Mutating a minibinder against a Bacillaceae C2H2-type domain-containing protein

The target is a C2H2-type domain-containing protein from Bacillaceae.

Target sequence: MPFKLNRKKQTLEATHVQCPSCENISAVEKWNNIVKHTYGDSAPDVRQAAINRKNSFPFQCPSCYKGYSAHVLIFHQSEARRQKLSSSSKPSELS

Starting minibinder: MRREIRRFMRKVASAGFSSEIQRRFFGLANYLLRELKKGNKDAEKYYRMYFRALQNFKRRLKNQ

Backbone model:
Amino acid sequence: MPFKLNRKKQTLEATHVQCPSCENISAVEKWNNIVKHTYGDSAPDVRQAAINRKNSFPFQCPSCYKGYSAHVLIFHQSEARRQKLSSSSKPSELS
Amino acid sequence: MRREIRRFMRKVASAGFSSEIQRRFFGLANYLLRELKKGNKDAEKYYRMYFRALQNFKRRLKNQ
């Protein structure tokens, strides 16, 4: 298995985003929903925005609400991290 | 544009929003101030969208 993960591929395939200040890890959908709620359906996907370092669209942490350009955020793609973060799991798999 | 954003922050502080909504608007306002300091031309566009969002949230509060 190749260990070379380029940053763009990791970002585009991410399931979770971590705030660099408060370290909160939340689903990509929570980050996207804040900006959709604020700006409407025209808001960009946080992952797509992050691969363009010139994109300055104002995303926000769903926990501390500090604003960031997406490219400075920390992206994760890990089922173990997602389960660890949630503990209670998503309804789609548990009763 | 910076004076408008600071005036907006004062309006948010006195609007009677929950602490969550206040923190959302403060976080956006602070980000926009940083981007304006950098000379980001898009910051004004995002401010106008953000100002519209404030009016929508004020309307939602009145309807509850």

All structures and effects here are computed, with each verdict coming from a prediction of the complex and none from an experiment.

The first mutant is R23E, in the binder's helix 2, where Arg23 rests against target Tyr65. It scores level with the starting design, which remains the parent sequence. Glu23 still lies on that ring, so the contact seems indifferent to charge.

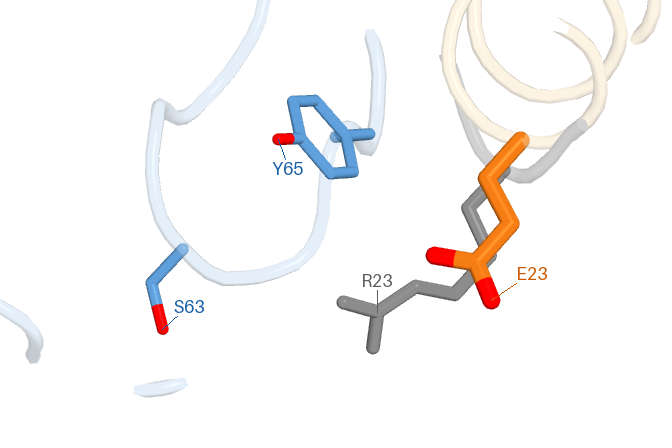
R23E beside target Ser63 and Tyr65, with the old side chain gray, the new one orange and target residues blue. Here and below, any dashes link polar atoms that lie close in one sampled model; only those that persist from model to model count as bonds in the text.

R2M changes a helix 1 arginine that has no lasting contact with the target. The predicted effect is neutral, and Arg2 stays. Methionine makes no steady contact either, which probably explains the tie.

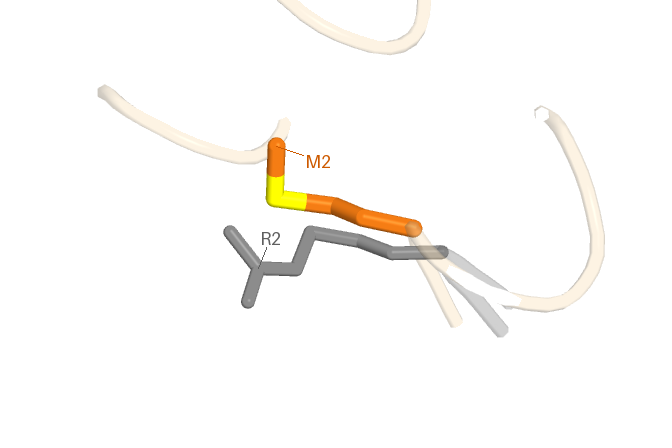
R2M, with no target residue near enough to draw.

M49W enlarges a helix 3 methionine that leans on target Tyr39. The mutant ranks about the same and is set aside. Trp49 reaches target Ser42 and Phe57 as well as Tyr39, so touching more of the target does not automatically help.

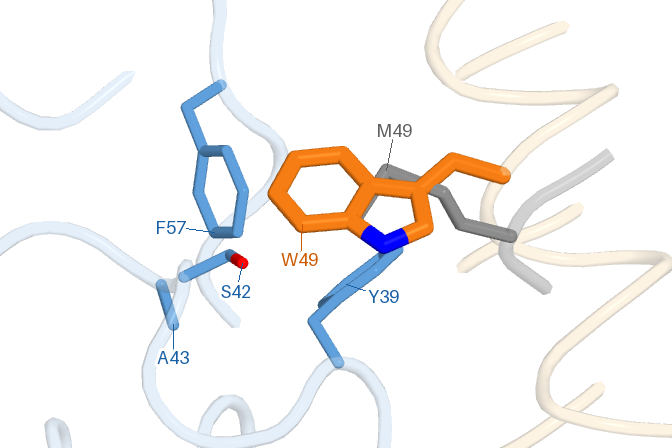
M49W with target Tyr39, Ser42, Ala43 and Phe57.

Y46I replaces a helix 3 tyrosine lying across target Ser56, Phe57 and Pro58. Predicted binding is essentially unchanged, and the parent sequence stands. Ile46 keeps only Ser56, but binder Met49, Tyr50 and Ala53 pick up target Phe57, Pro58 and Tyr39, respectively, which may compensate for the missing ring.

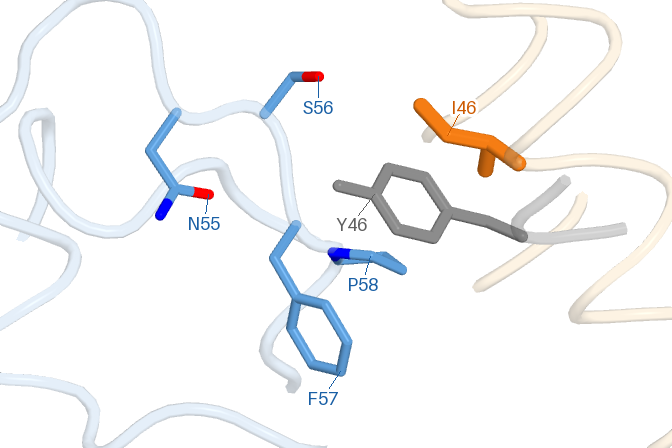
Y46I with target Asn55, Ser56, Phe57 and Pro58.

A29L adds bulk at a helix 2 alanine with no steady target contact. This mutant is expected to be a stronger binder and becomes the parent sequence. Leu29 does not engage the target either, but nearby binder Gly27 gains a backbone-to-backbone hydrogen bond with target Gly67. The leucine may act indirectly, by adjusting how helix 2 sits.

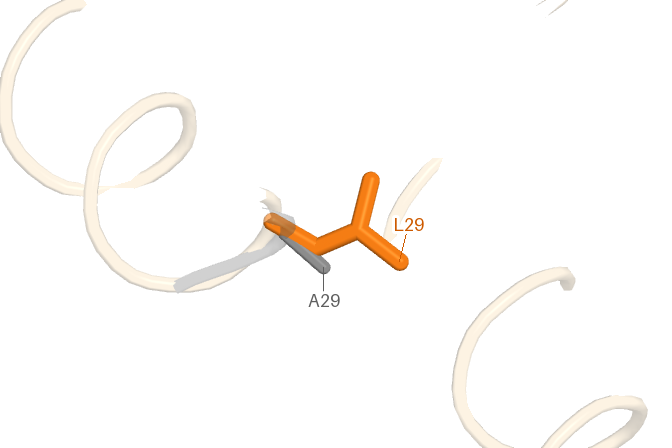
A29L, with no target residue within drawing range.

Y31W alters a helix 2 tyrosine that sits against target Pro58, Gly67, Tyr68 and Ser69, and hydrogen bonds to Ser69 and the Ser56 backbone. The predicted effect is strongly negative, so Tyr31 stays. The mutant cannot be placed reliably on the target. Tryptophan is larger and lacks the hydroxyl, so it probably cannot reproduce this combination of fit and hydrogen bonding.

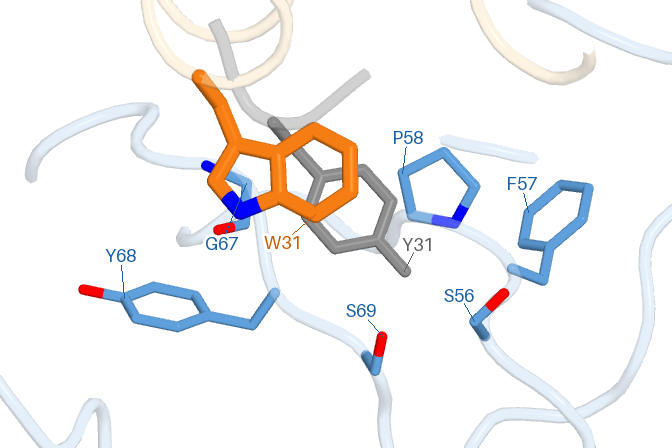
Y31W among target Ser56, Pro58, Gly67, Tyr68 and Ser69.

Next door, L32Y replaces a leucine that only grazes target Pro58. It scores far below the parent sequence and is dropped. Tyr32 presses on Pro58 and hydrogen bonds to target Tyr39, while binder Tyr31 loses its packing against target Ser69. The added ring may disturb a more valuable neighbor.

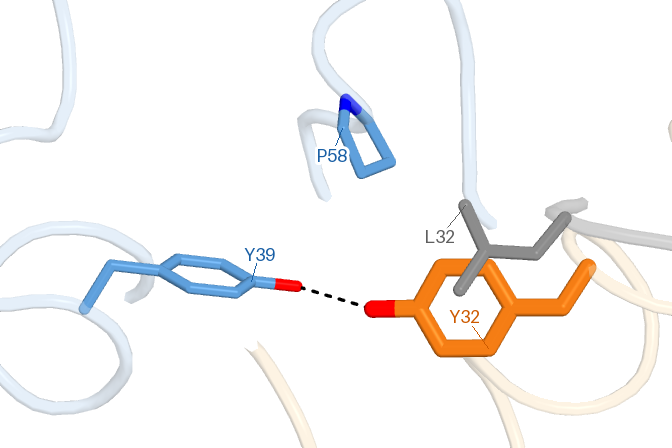
L32Y with target Tyr39 and Pro58.

N40D puts a charge in the binder loop after helix 2, where Asn40 hydrogen bonds to target Ser56. The ranking hardly moves, and Asn40 is retained. Aspartate has nearly the same shape and keeps the bond, which likely makes the two interchangeable.

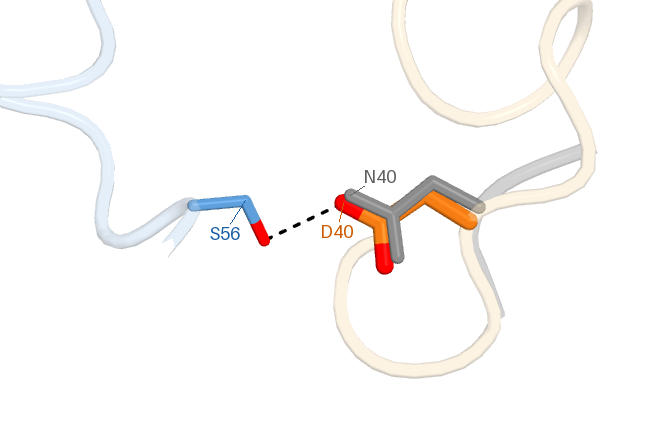
N40D next to target Ser56.

N40M swaps that same partner of target Ser56 for a nonpolar side chain. It is predicted to diminish binding sharply and is discarded. Met40 has no stable target contact, the bond from binder Gly27 to target Gly67 disappears, and packing around target Tyr39 is reshuffled. Together with N40D, this suggests that Ser56 needs a polar partner.

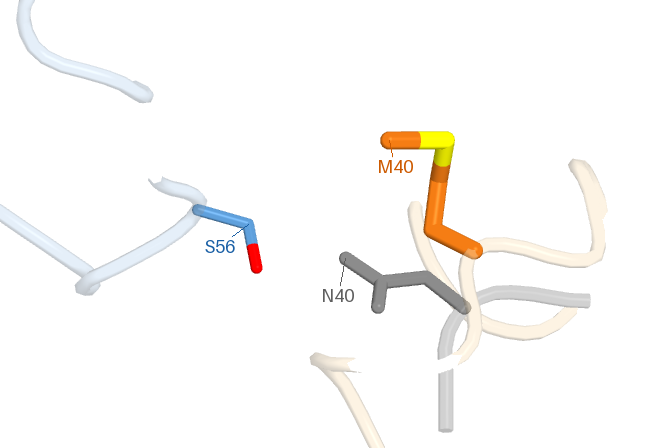
N40M next to target Ser56.

Y46D puts a short acidic side chain in place of the tyrosine covering target Ser56, Phe57 and Pro58. The mutant ranks far better, making A29L/Y46D the parent sequence. Asp46 hydrogen bonds to Ser56 and the binder shifts, so that its Arg24 now lies against target Ile34 and His37 and bonds to the Ile34 backbone. Binder Gly27 and Asn40 lose their hydrogen bonds to the target, and Met49 leaves target Tyr39. Since isoleucine was neutral here, removing the ring seems insufficient. More likely, the carboxylate takes over as the partner of Ser56 and favors a better overall seating.

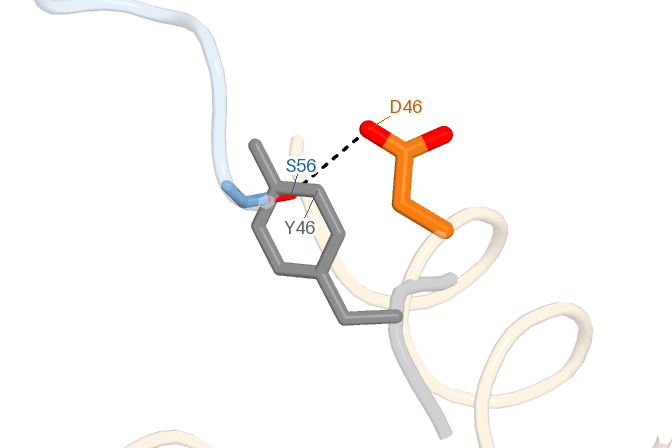
Y46D at target Ser56, with the old binder laid onto the new pose.

L54T makes a helix 3 leucine that contacts target Tyr39 smaller and more polar. A much weaker binder is expected, so Leu54 remains. Thr54 merely brushes target Thr38, and binder Arg24 loses its hold on target His37 and its packing on Ile34, although binder Met49 and Tyr50 gain contacts. Leucine may support the seating that Arg24 needs.

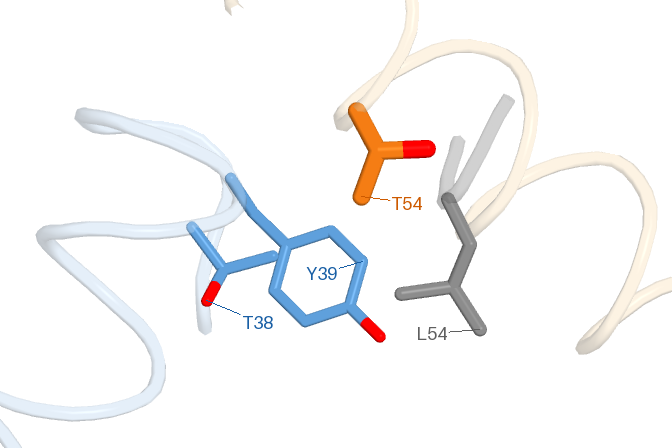
L54T with target Thr38 and Tyr39.

Further along helix 3, F57N removes a binder ring resting on target His37 and Thr38. This scores far below the parent sequence and is not kept. Asn57 touches Thr38 and bonds to its backbone, but binder Arg24 loses hydrogen bonds to target Ile34 and Thr38, and binder Arg60 loses its bond to the His37 backbone. A small amide apparently cannot replace the broad aromatic surface.

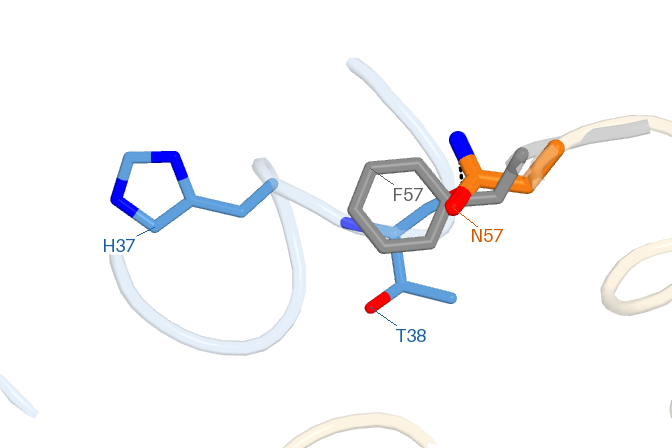
F57N with target His37 and Thr38.

F57Y adds a hydroxyl to the same ring over target His37 and Thr38. The predicted effect is negligible, and phenylalanine stays. Tyr57 keeps both contacts. Binder Arg24 again loses its bonds to target Ile34 and Thr38, so the missing ring looks a likelier cause of the F57N penalty than those bonds.

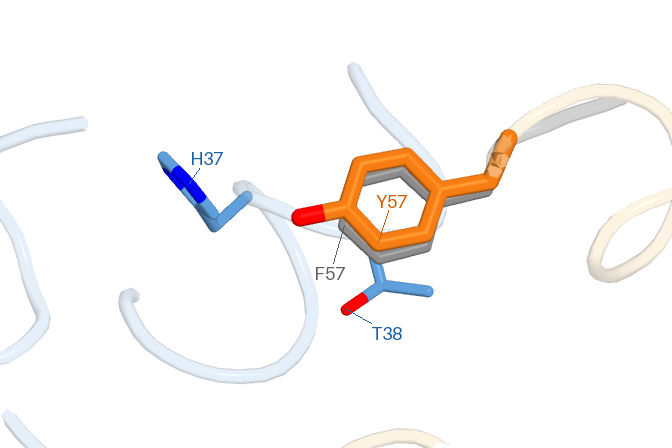
F57Y with target His37 and Thr38.

L54F exchanges the leucine on target Tyr39 for a larger hydrophobic residue. It ranks far worse, leaving the parent sequence unchanged. Phe54 finds no steady contact, and binder Arg24 stops packing against target Ile34 and His37. With threonine also disfavored, the position seems to depend on leucine's size and shape, beyond hydrophobicity alone.

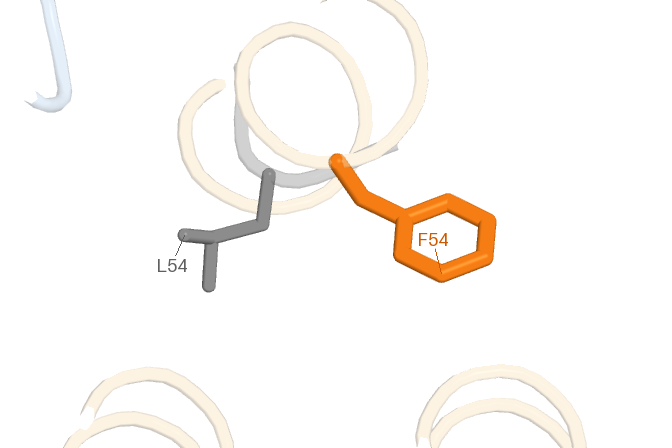
L54F, with the old binder laid onto the new pose and no target residue close enough to draw.

L28D introduces a charge at a helix 2 leucine nestled among target Tyr39, Pro58 and Gln60. The mutation is predicted to diminish binding greatly and is rejected. No dependable binding arrangement emerges. Burying a carboxylate against an aromatic ring and a proline would probably cost it its hydration while also removing hydrophobic packing.

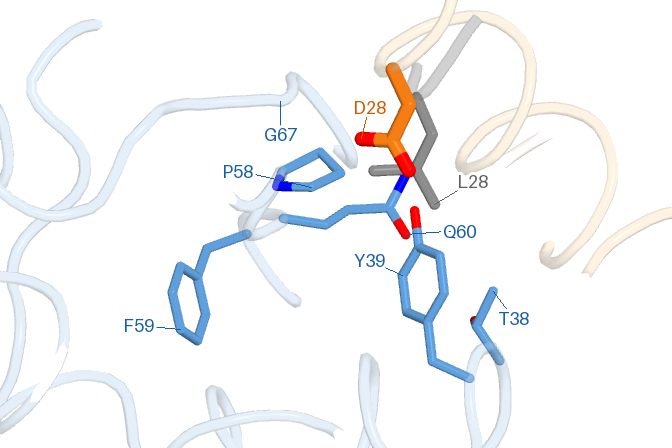
L28D laid onto the earlier design's pose, near target Thr38, Tyr39, Pro58 and Gln60.

E20F replaces a helix 2 glutamate lying against target Tyr65. It scores far below the parent sequence, so Glu20 stays. The modelled complex is too uncertain for contacts to explain the result, though a bulky nonpolar ring may simply not fit here.

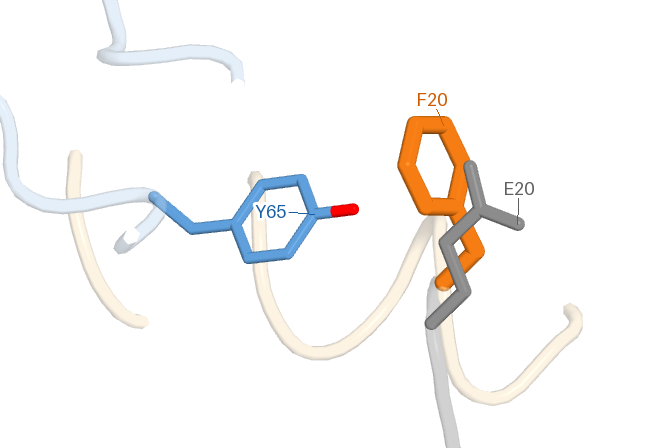
E20F beside target Tyr65.

A43K lengthens a helix 3 alanine that has no regular contact with the target. It is predicted to boost binding and joins the parent sequence. Lys43 only skims target Lys54 and Ser56, which does not explain the gain. One possibility is that it steadies the helix by pairing with binder Asp46, a turn away.

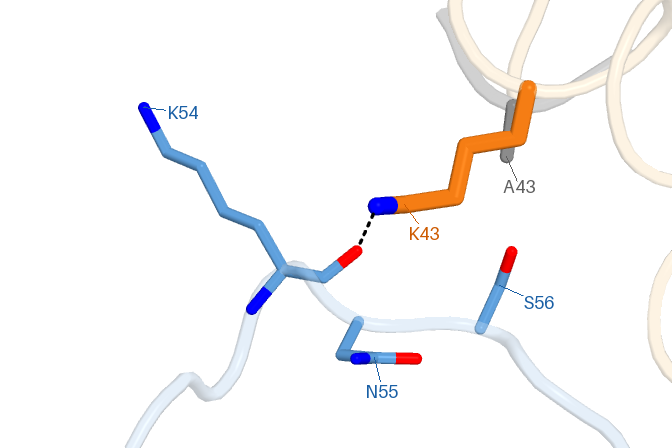
A43K near target Lys54, Asn55 and Ser56.

E20Q removes the charge from Glu20, which by now has only faint contact with target Tyr65. The mutant ranks alongside the parent sequence and is not adopted. Gln20 both rests on Tyr65 and hydrogen bonds to it. Taken with E20F, this suggests that a flexible polar side chain matters more here than charge.

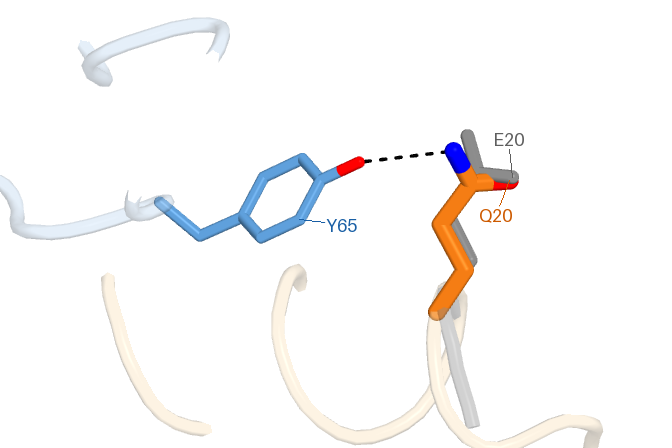
E20Q beside target Tyr65.

The best design overall is A29L/Y46D/A43K, which ranks far better than the start and has a confidently predicted interface.

Final sequence: MRREIRRFMRKVASAGFSSEIQRRFFGLLNYLLRELKKGNKDKEKDYRMYFRALQNFKRRLKNQ

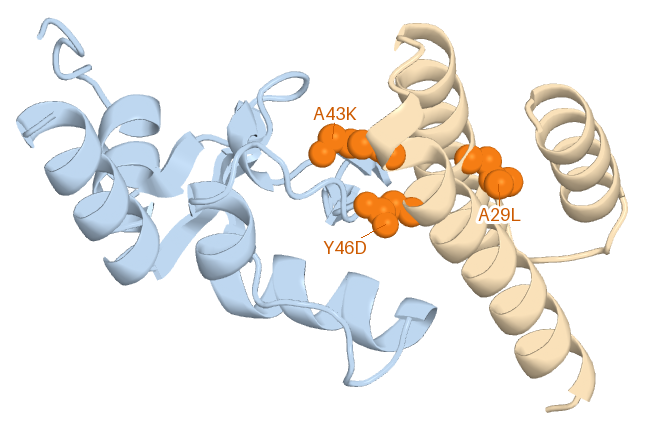
The final complex, with the target pale blue, the binder pale orange and the side chains changed by A29L/Y46D/A43K as orange spheres.

The predictions favor a binder that meets this target with helices 2 and 3. On helix 2, the long Arg24 side chain and its backbone make hydrogen bonds to target Ile34, His37, Thr38 and Gln60. Leu28 supplies hydrophobic packing among target Tyr39, Pro58 and Gln60, and Tyr31 spans target Ser56, Pro58 and Gly67 through Ser69. On helix 3, Tyr50 covers target Ser56 through Pro58, position 57 wants phenylalanine or tyrosine over target His37 and Thr38, and position 46 does best with aspartate bonded to target Ser56. The roles of binder Arg24 and Tyr50 rest on modelled contacts alone, since neither is mutated.

Around that core, the predictions favor leucine at binder positions 29, 32 and 54, lysine at 43, and glutamate or glutamine at 20. Position 40 prefers a small polar residue, at least while it partners target Ser56. The changes to avoid are aspartate at 28, tryptophan at 31, aromatic rings at 20, 32 or 54, and small polar replacements at 54 or 57.